# Mutating an antibody Fv against a cupin domain

The target is a bacterial cupin domain-containing protein.

Target sequence: MKHAHFPDVDGIDALALGLQGAEKMKVKLLSENSVCLELEPGGSSPDHNHEDKERLVVMSGAGEFKTHEGRRPLQPCDFIEFEADEQHQIINTGDEPLVLMCFRNQQ

Starting Fv, with each chain numbered sequentially: VH: EVQLQQSGTVLARPGTSVKMSCKASGYDFTSGSIHWVKQRPGQGLEWIGSINPRKGKTNYKQKFKGKAKLTAVTSASTAYMEVNSLTNEDSAVYYCTRKEFLDLFKYWGQGTLVTVSA VL: DIQMTQTTSSLSASLGDRVTIGCRASQDVYIRLNWYQQKPDGAVRLLIYYASFLYSGVPSRFSGSGSGTHFSLTISNLEQEDIGTYFCHQFHSDLRTFGSGTKLEIK

Predicted starting complex, target first:
Amino acid sequence: MKHAHFPDVDGIDALALGLQGAEKMKVKLLSENSVCLELEPGGSSPDHNHEDKERLVVMSGAGEFKTHEGRRPLQPCDFIEFEADEQHQIINTGDEPLVLMCFRNQQ
Amino acid sequence: EVQLQQSGTVLARPGTSVKMSCKASGYDFTSGSIHWVKQRPGQGLEWIGSINPRKGKTNYKQKFKGKAKLTAVTSASTAYMEVNSLTNEDSAVYYCTRKEFLDLFKYWGQGTLVTVSA
Amino acid sequence: DIQMTQTTSSLSASLGDRVTIGCRASQDVYIRLNWYQQKPDGAVRLLIYYASFLYSGVPSRFSGSGSGTHFSLTISNLEQEDIGTYFCHQFHSDLRTFGSGTKLEIK
Repeated sequence: MKHAHFPDVDGIDALALGLQGAEKMKVKLLSENSVCLELEPGGSSPDHNHEDKERLVVMSGAGEFKTHEGRRPLQPCDFIEFEADEQHQIINTGDEPLVLMCFRNQQ
Repeated sequence: EVQLQQSGTVLARPGTSVKMSCKASGYDFTSGSIHWVKQRPGQGLEWIGSINPRKGKTNYKQKFKGKAKLTAVTSASTAYMEVNSLTNEDSAVYYCTRKEFLDLFKYWGQGTLVTVSA
Repeated sequence: DIQMTQTTSSLSASLGDRVTIGCRASQDVYIRLNWYQQKPDGAVRLLIYYASFLYSGVPSRFSGSGSGTHFSLTISNLEQEDIGTYFCHQFHSDLRTFGSGTKLEIK
């Protein structure tokens, strides 16, 4: 069993994790399967793809996600699922921190 | 539970080929790459390469290019490695493992022992 | 290729001891480094991920530290079941590399 209150978990600068292309982004490693992403205003994830599906839940803030088909808004309580190998980027277009839970390769 | 079941021990002659298997269960086989690792007797772990089972894309350490061939059959949830032109240097235990989220190797096969002798 | 060096090839220690196993990278790998244990029967398991995070089910007497090019694994209160070989593993490069291993024996 793992339990974490993610506001209390230290965020790691995405660049310190070696994540090229991230801007103003921190990652909280909650478990081997789950992370919390925090983007400052104007911040963004890498524009990338990967082998596994990615499931995101917006916890707070506002922003957009970008795919091949364009940009779409994000708001709290949104669920997004990116398919394996689907190019995507998360962008904080708002004035508040954008906070998301991210789950990949669920058992 | 996630399991990787590898094929049994192989006794092989120099100059021949061996094809070994890694059968996956307990997860979506296409959701992560399968990685292969070599361990010679009394030696450490050496990464060979990987295969993305969805697209068949492979990545190899330079010394294994042309020596090892990785394939996958998604309908059988099985990855394969073929090692050709066997020599005594190929005598080893070969492990398969799956790349998990955060680049973890959480689950390992039990290993396939290959012994090459004249 | 990024070379991973474990200068100590074997250690001998007593039950209850605290042991530290080192690992150096030939270039900056940030914290993209895992520690694995191989039991005498050949079974391999993950212990520590991202340099310092404890994998689920691994006893808390295992800990990891370091970043960049210098890393260590510490085992406190050594137990008989800790016999095995310990490998560091960098995944900063797509051409992943393991350290040469440190064999731990109990006196």

All structures and changes in binding described here are computed predictions, not measurements.

## Round 1: heavy E100D and light Y55R

With heavy E100D and light Y55R, predicted affinity is much lower, so the starting Fv remains the parent sequence. In CDR-H3, heavy E100 has no stable contact, whereas D100 grazes target E32, D52 and N105. In CDR-L2, light R55 replaces tyrosine packing on target E32 with a salt bridge, but heavy L104 and light S56 lose their contacts with that glutamate. New hydrogen bonds to target D52 and R104 apparently do not compensate. Bringing a carboxylate near two acidic residues may be costly, though neither mutation is tested alone.

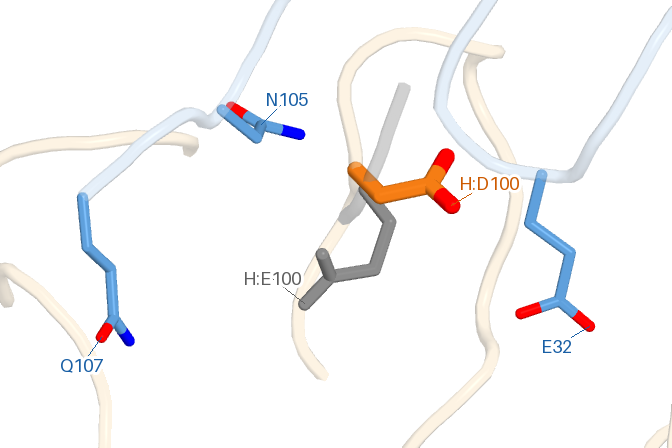
Heavy E100D is shown with target E32, N105 and Q107, with the old side chain gray, the new one orange and the target blue. Only one of the repeated predictions is pictured each time, with dashes for its possible hydrogen bonds; some don't hold up in repeat predictions, and the text doesn't count them.

## Round 2: light R32Q and Y55R

Light R32Q and Y55R give higher predicted affinity, and both enter the parent sequence. In CDR-L1, R32 hydrogen-bonds to the backbone of target L17 and rests against L17 and G18. The shorter, neutral Q32 bonds to the backbone of target A16 and still packs against L17, plausibly a better match for this uncharged helical patch. Light R55 packs on target E32, as the tyrosine did. Its presence here makes heavy E100D the likelier cause of the loss in round 1.

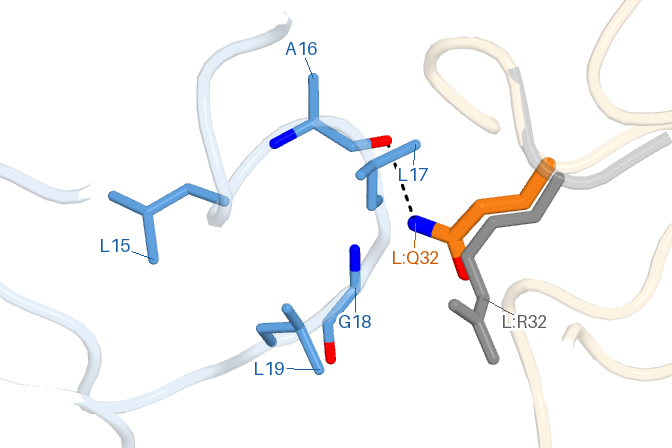
Light R32Q is shown beside target L15 through L19.

## Round 3: heavy N52H and light V29I, S56D and D94S

Predicted affinity is higher with heavy N52H and light V29I, S56D and D94S, and all four are carried forward. In CDR-H2, heavy N52 only brushes target E51 and D85, while the larger H52 packs against E51 and hydrogen-bonds to D85. Light D56 gains a salt bridge to target K2 and keeps the serine's backbone hydrogen bond to target E32, although it puts two negative charges close together. Light positions 29 and 94 make no lasting contact before or after. The histidine and the salt bridge are plausible contributors, but the credit cannot be divided.

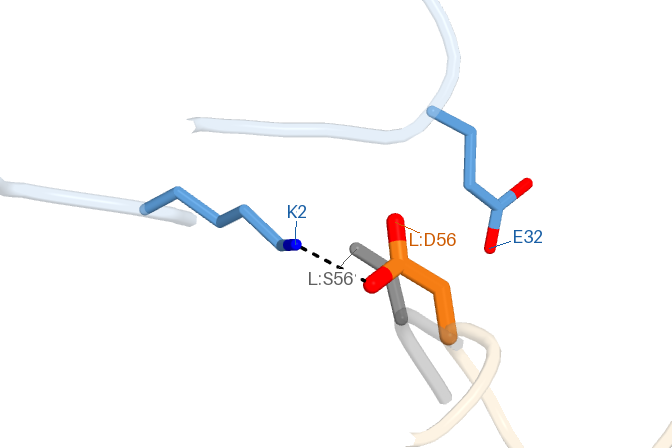
Light S56D is shown with target K2 and E32.

## Round 4: light R96W

Light R96W leaves predicted affinity about the same, and the parent sequence keeps its arginine. Neither side chain at this CDR-L3 position makes steady contact with the target, which probably explains why such a large chemical change matters so little.

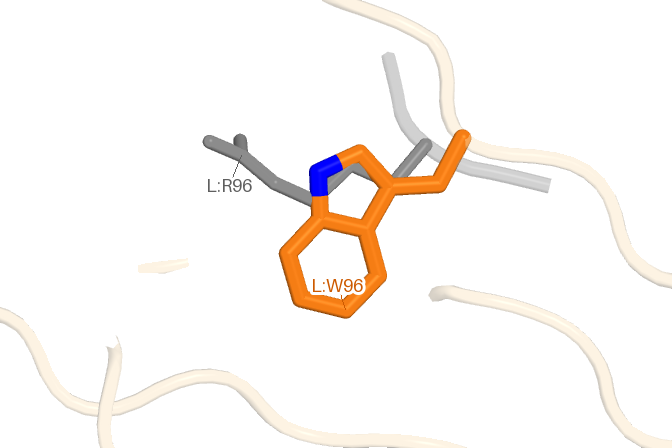
Light R96W is shown, with no target residue near enough to draw.

## Round 5: heavy P53D and L104I, light Q32N and Y50R

Combining heavy P53D and L104I with light Q32N and Y50R makes predicted affinity much lower, and the set is dropped. Light N32, one methylene shorter than glutamine, loses the hydrogen bond to target A16 and only skims A16 and L17. Light R50 preserves the tyrosine's contacts with target L17 and L29 but places a charge against these leucines. Heavy I104 still packs on target E32, while heavy D53 loses the proline's faint contact with target E51. Poorer fit along the hydrophobic patch is one possible explanation.

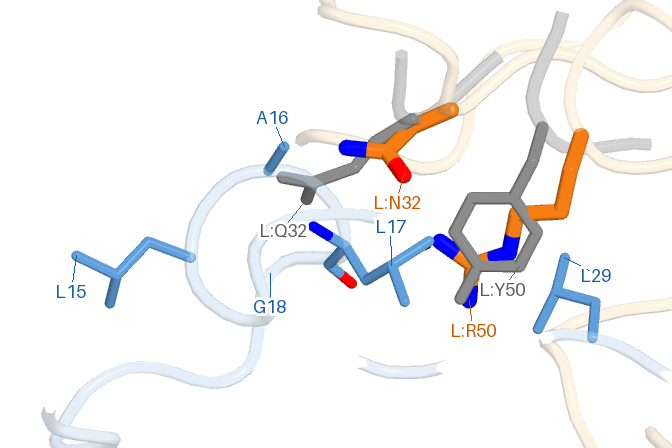
Light Q32N and Y50R are shown with target A16, L17 and L29.

## Round 6: heavy F101R

For heavy F101R alone, predicted affinity is much lower, so phenylalanine stays. In the parent sequence, this CDR-H3 ring lies against target N33, V35 and R104. The arginine variant cannot be placed reliably on the target, so its contacts are unknown. The site probably depends on the shape and nonpolar surface of the ring, and a positive charge beside target R104 may add a penalty.

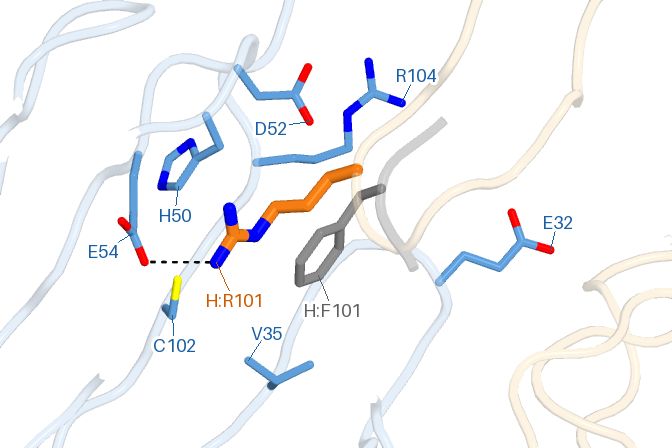
Heavy F101R is shown among target residues including V35, D52 and R104.

## Round 7: heavy S31L and R98Q, light I31Q and R55H

Heavy S31L and R98Q with light I31Q and R55H yield lower predicted affinity, and none is kept. Light I31 packs against target I12 and L17, whereas the polar Q31 retains only L17. Heavy L31 gains packing on target N105, light H55 gains a hydrogen bond to target E32, and heavy position 98 stays out of contact. Elsewhere, heavy H52 loses its bond to target D85, and light Q32 shifts its bond from target A16 to L17. The lost contacts may outweigh the new ones.

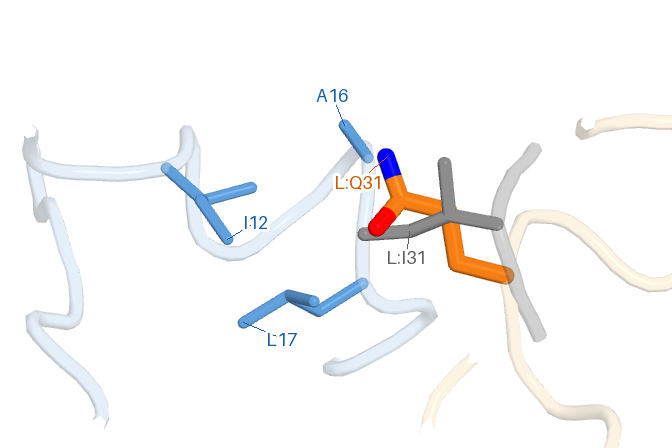
Light I31Q is shown with target I12, A16 and L17.

## Round 8: heavy R54F and light Y49D, Y50D and F53L

The variant carrying heavy R54F and light Y49D, Y50D and F53L has much lower predicted affinity and is set aside. No dependable binding arrangement emerges. In the parent sequence, heavy R54 forms a salt bridge with target D85, light Y49 packs against target E32, and light Y50 and F53 together cover target I12, L17 and L29. Replacing three rings with smaller side chains probably strips away packing, and the aspartates would face a glutamate and two leucines.

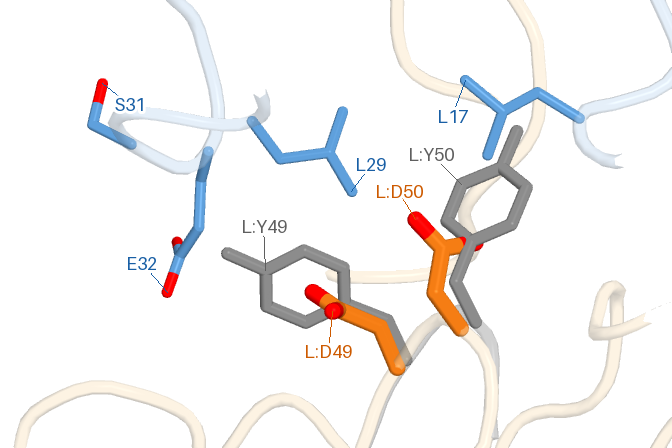
Light Y50D and Y49D are shown with target L17, L29, S31 and E32, with the variant laid onto the parent's pose.

## Round 9: heavy D103N

Heavy D103N results in higher predicted affinity and joins the parent sequence. Neither residue at this CDR-H3 position contacts the target steadily, and neighbouring heavy L102 loses its packing on target L29, so the contacts do not explain the gain. Removing a negative charge may ease longer-range repulsion from the target's acidic residues.

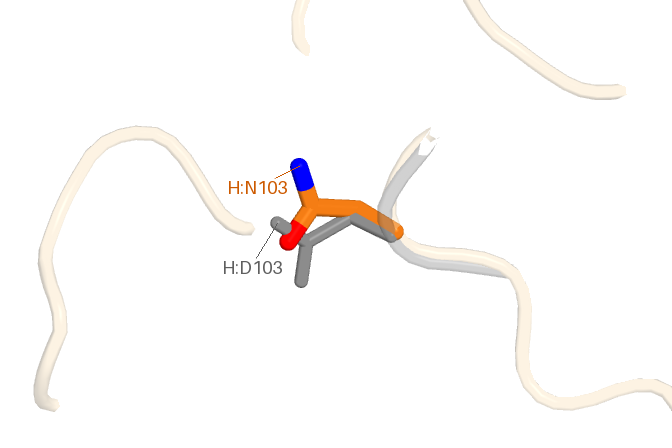
Heavy D103N is shown, with no target residue within drawing range.

## Round 10: heavy S33N and light Y49N

After heavy S33N and light Y49N, predicted affinity is much lower, and the parent sequence is unchanged. In CDR-H1, heavy S33 hydrogen-bonds to target E51, while N33 does so through its backbone. Light N49 no longer reaches target E32, where the framework tyrosine packed. Light Y50 also loses target L29, and light D56 loses its backbone bond to target E32. Although other residues gain some packing, removing the ring may unsettle this part of the interface.

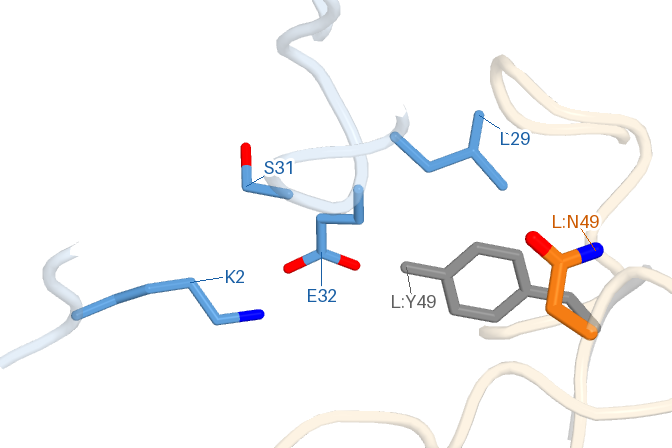
Light Y49N is shown with target K2, L29, S31 and E32.

## Round 11: heavy H52F and R54L

Predicted affinity is essentially unchanged by heavy H52F and R54L, and they are not adopted. Heavy F52 packs against target E51 and D85 but cannot make the histidine's hydrogen bond. Heavy L54 trades the salt bridge to target D85 for packing on target A84. Meanwhile, heavy K55 forms a salt bridge with D85, and heavy G32 and S33 add backbone bonds to target E51. These replacements seem to balance the losses.

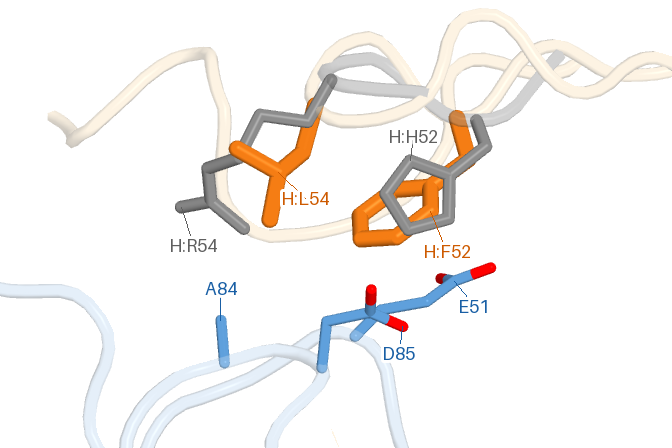
Heavy H52F and R54L are shown with target E51, A84 and D85.

## Round 12: light Q32W and Y50I

Light Q32W and Y50I lead to much lower predicted affinity and are discarded. The modelled complex is too uncertain for new contacts to be read. In the parent sequence, light Q32 and Y50 hydrogen-bond to the backbone of target A16 and L17, respectively. Tryptophan may be too bulky for the first site, and an isoleucine side chain cannot hydrogen-bond at the second.

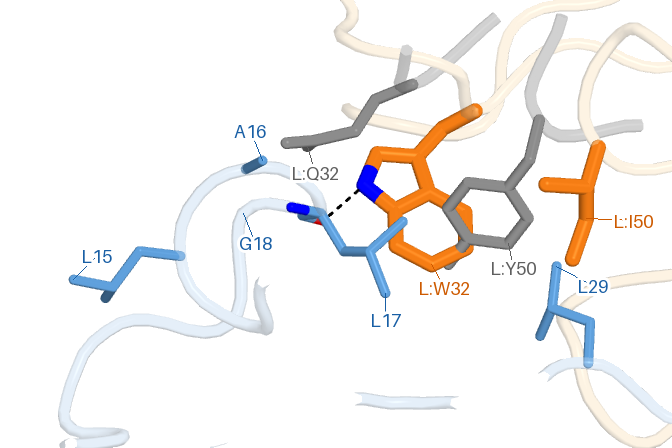
Light Q32W and Y50I are shown with target A16, L17 and L29.

## Round 13: heavy H52N, F101W and L102T, light Q32M

With heavy H52N, F101W and L102T plus light Q32M, predicted affinity is much lower, and all four are left behind. The variant has no well-defined position on the target. Heavy N52 restores the residue that only grazed target E51 and D85, W101 enlarges the ring that lay against target V35, and T102 shortens a side chain that packed on target E32. Light M32 lacks the amide for bonding to target A16. Any of these could contribute.

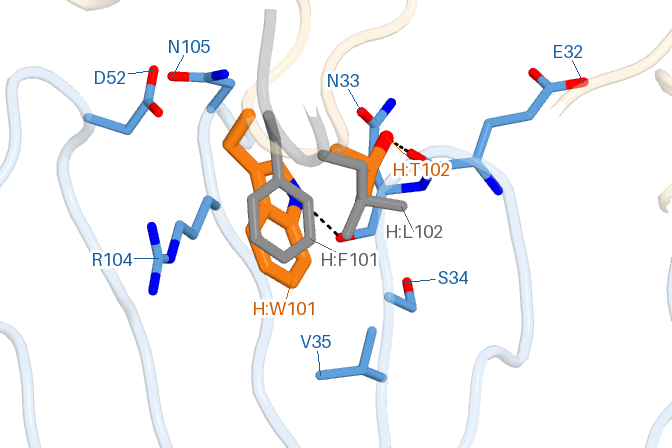
Heavy F101W and L102T are shown with target residues including E32, N33, V35 and R104.

## Round 14: heavy F101M and light Q32Y

Pairing heavy F101M with light Q32Y gives much lower predicted affinity, so the parent sequence stands. Again, no trustworthy complex is obtained. Methionine is nonpolar but lacks the flat ring that rests on target N33, V35 and R104, and tyrosine may crowd target A16 and L17. Every substitution tried at heavy 101 is consistent with a need for phenylalanine's shape, though only arginine is tested alone.

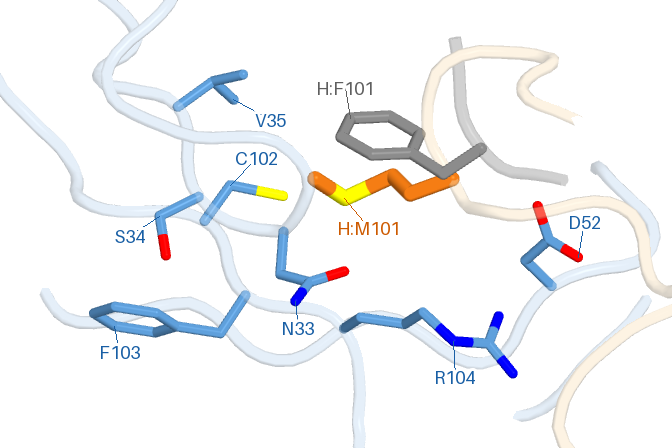
Heavy F101M is shown with target residues including N33, V35 and R104.

## Round 15: heavy K55D and light Y50P

Heavy K55D and light Y50P make predicted affinity much lower, and neither is retained. Heavy K55 packs against target D85, whereas D55 loses that contact and may be repelled by the like charge. Heavy H52 also moves its hydrogen bond from target D85 to E51. Light P50 still touches target L17 and L29 but loses the backbone bond, and proline may distort CDR-L2, where light D56 loses packing and a hydrogen bond with target E32.

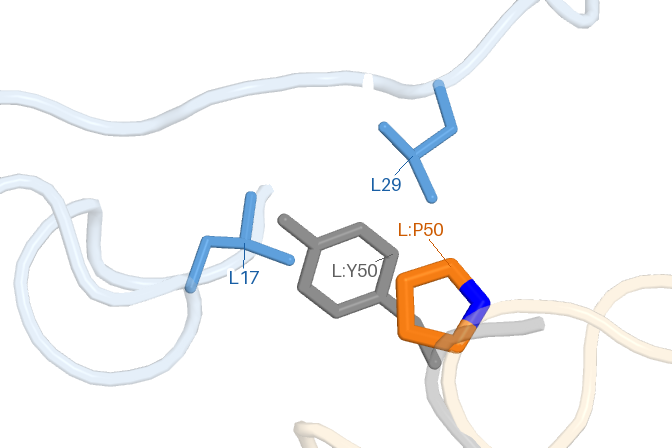
Light Y50P is shown with target L17 and L29.

## Round 16: light Y49Q

On its own, light Y49Q produces much lower predicted affinity, and tyrosine is kept. The parent's ring packs against target E32, while the glutamine variant has no reliably predicted binding mode. Together with the aspartate and asparagine variants, this suggests that a smaller polar side chain cannot replace the ring's broad surface.

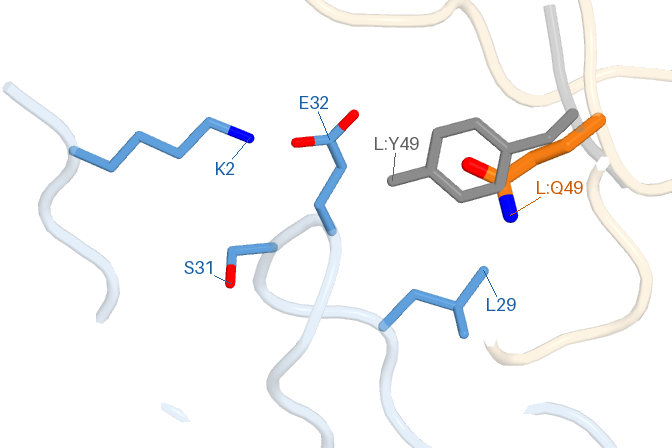
Light Y49Q is shown with target K2, L29, S31 and E32.

## The resulting design

The best design is the one from round 9, carrying heavy N52H and D103N and light V29I, R32Q, Y55R, S56D and D94S. Its predicted affinity is much higher than that of the starting Fv, and its interface is modelled with confidence.

Final sequence: VH: EVQLQQSGTVLARPGTSVKMSCKASGYDFTSGSIHWVKQRPGQGLEWIGSIHPRKGKTNYKQKFKGKAKLTAVTSASTAYMEVNSLTNEDSAVYYCTRKEFLNLFKYWGQGTLVTVSA VL: DIQMTQTTSSLSASLGDRVTIGCRASQDIYIQLNWYQQKPDGAVRLLIYYASFLRDGVPSRFSGSGSGTHFSLTISNLEQEDIGTYFCHQFHSSLRTFGSGTKLEIK

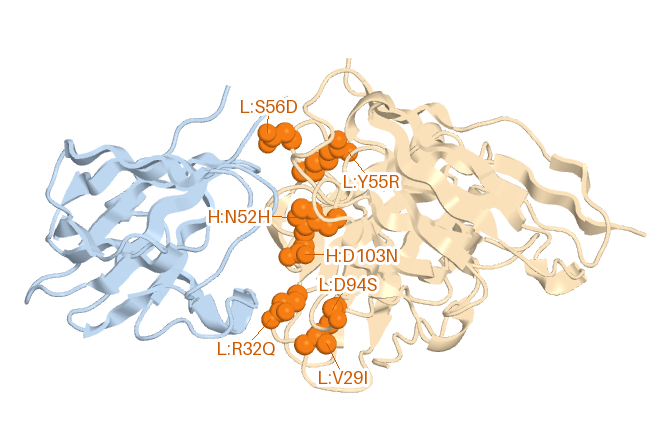
The whole final complex is shown with the target pale blue, the Fv pale orange and the side chains that differ from the start as orange spheres.

## What this target wants from a binder

The predictions favor phenylalanine at heavy 101, against target N33, V35 and R104, and tyrosine at light 49, against target E32. These preferences have the firmest support because each position is tested by a single mutation. Heavy L102, L104 and K106 also contact target E32, and light D56 pairs with target K2.

On the hydrophobic patch of target I12, A16, L17 and L29, they favor nonpolar packing from light I31, Y50 and F53, with backbone hydrogen bonds from light Q32 and Y50. This evidence comes from combined mutations.

Around target E51 and D85, they favor hydrogen-bond donors and positive charges, supplied by heavy S33, H52, R54, K55 and K99, although heavy 52 and 54 tolerate a joint hydrophobic swap. At heavy 103, neutral asparagine is preferred to aspartate.

The predictions argue against replacing the central aromatic rings, putting bulky rings at light 32, or placing aspartate at heavy 55 or 100, near the target's acidic residues.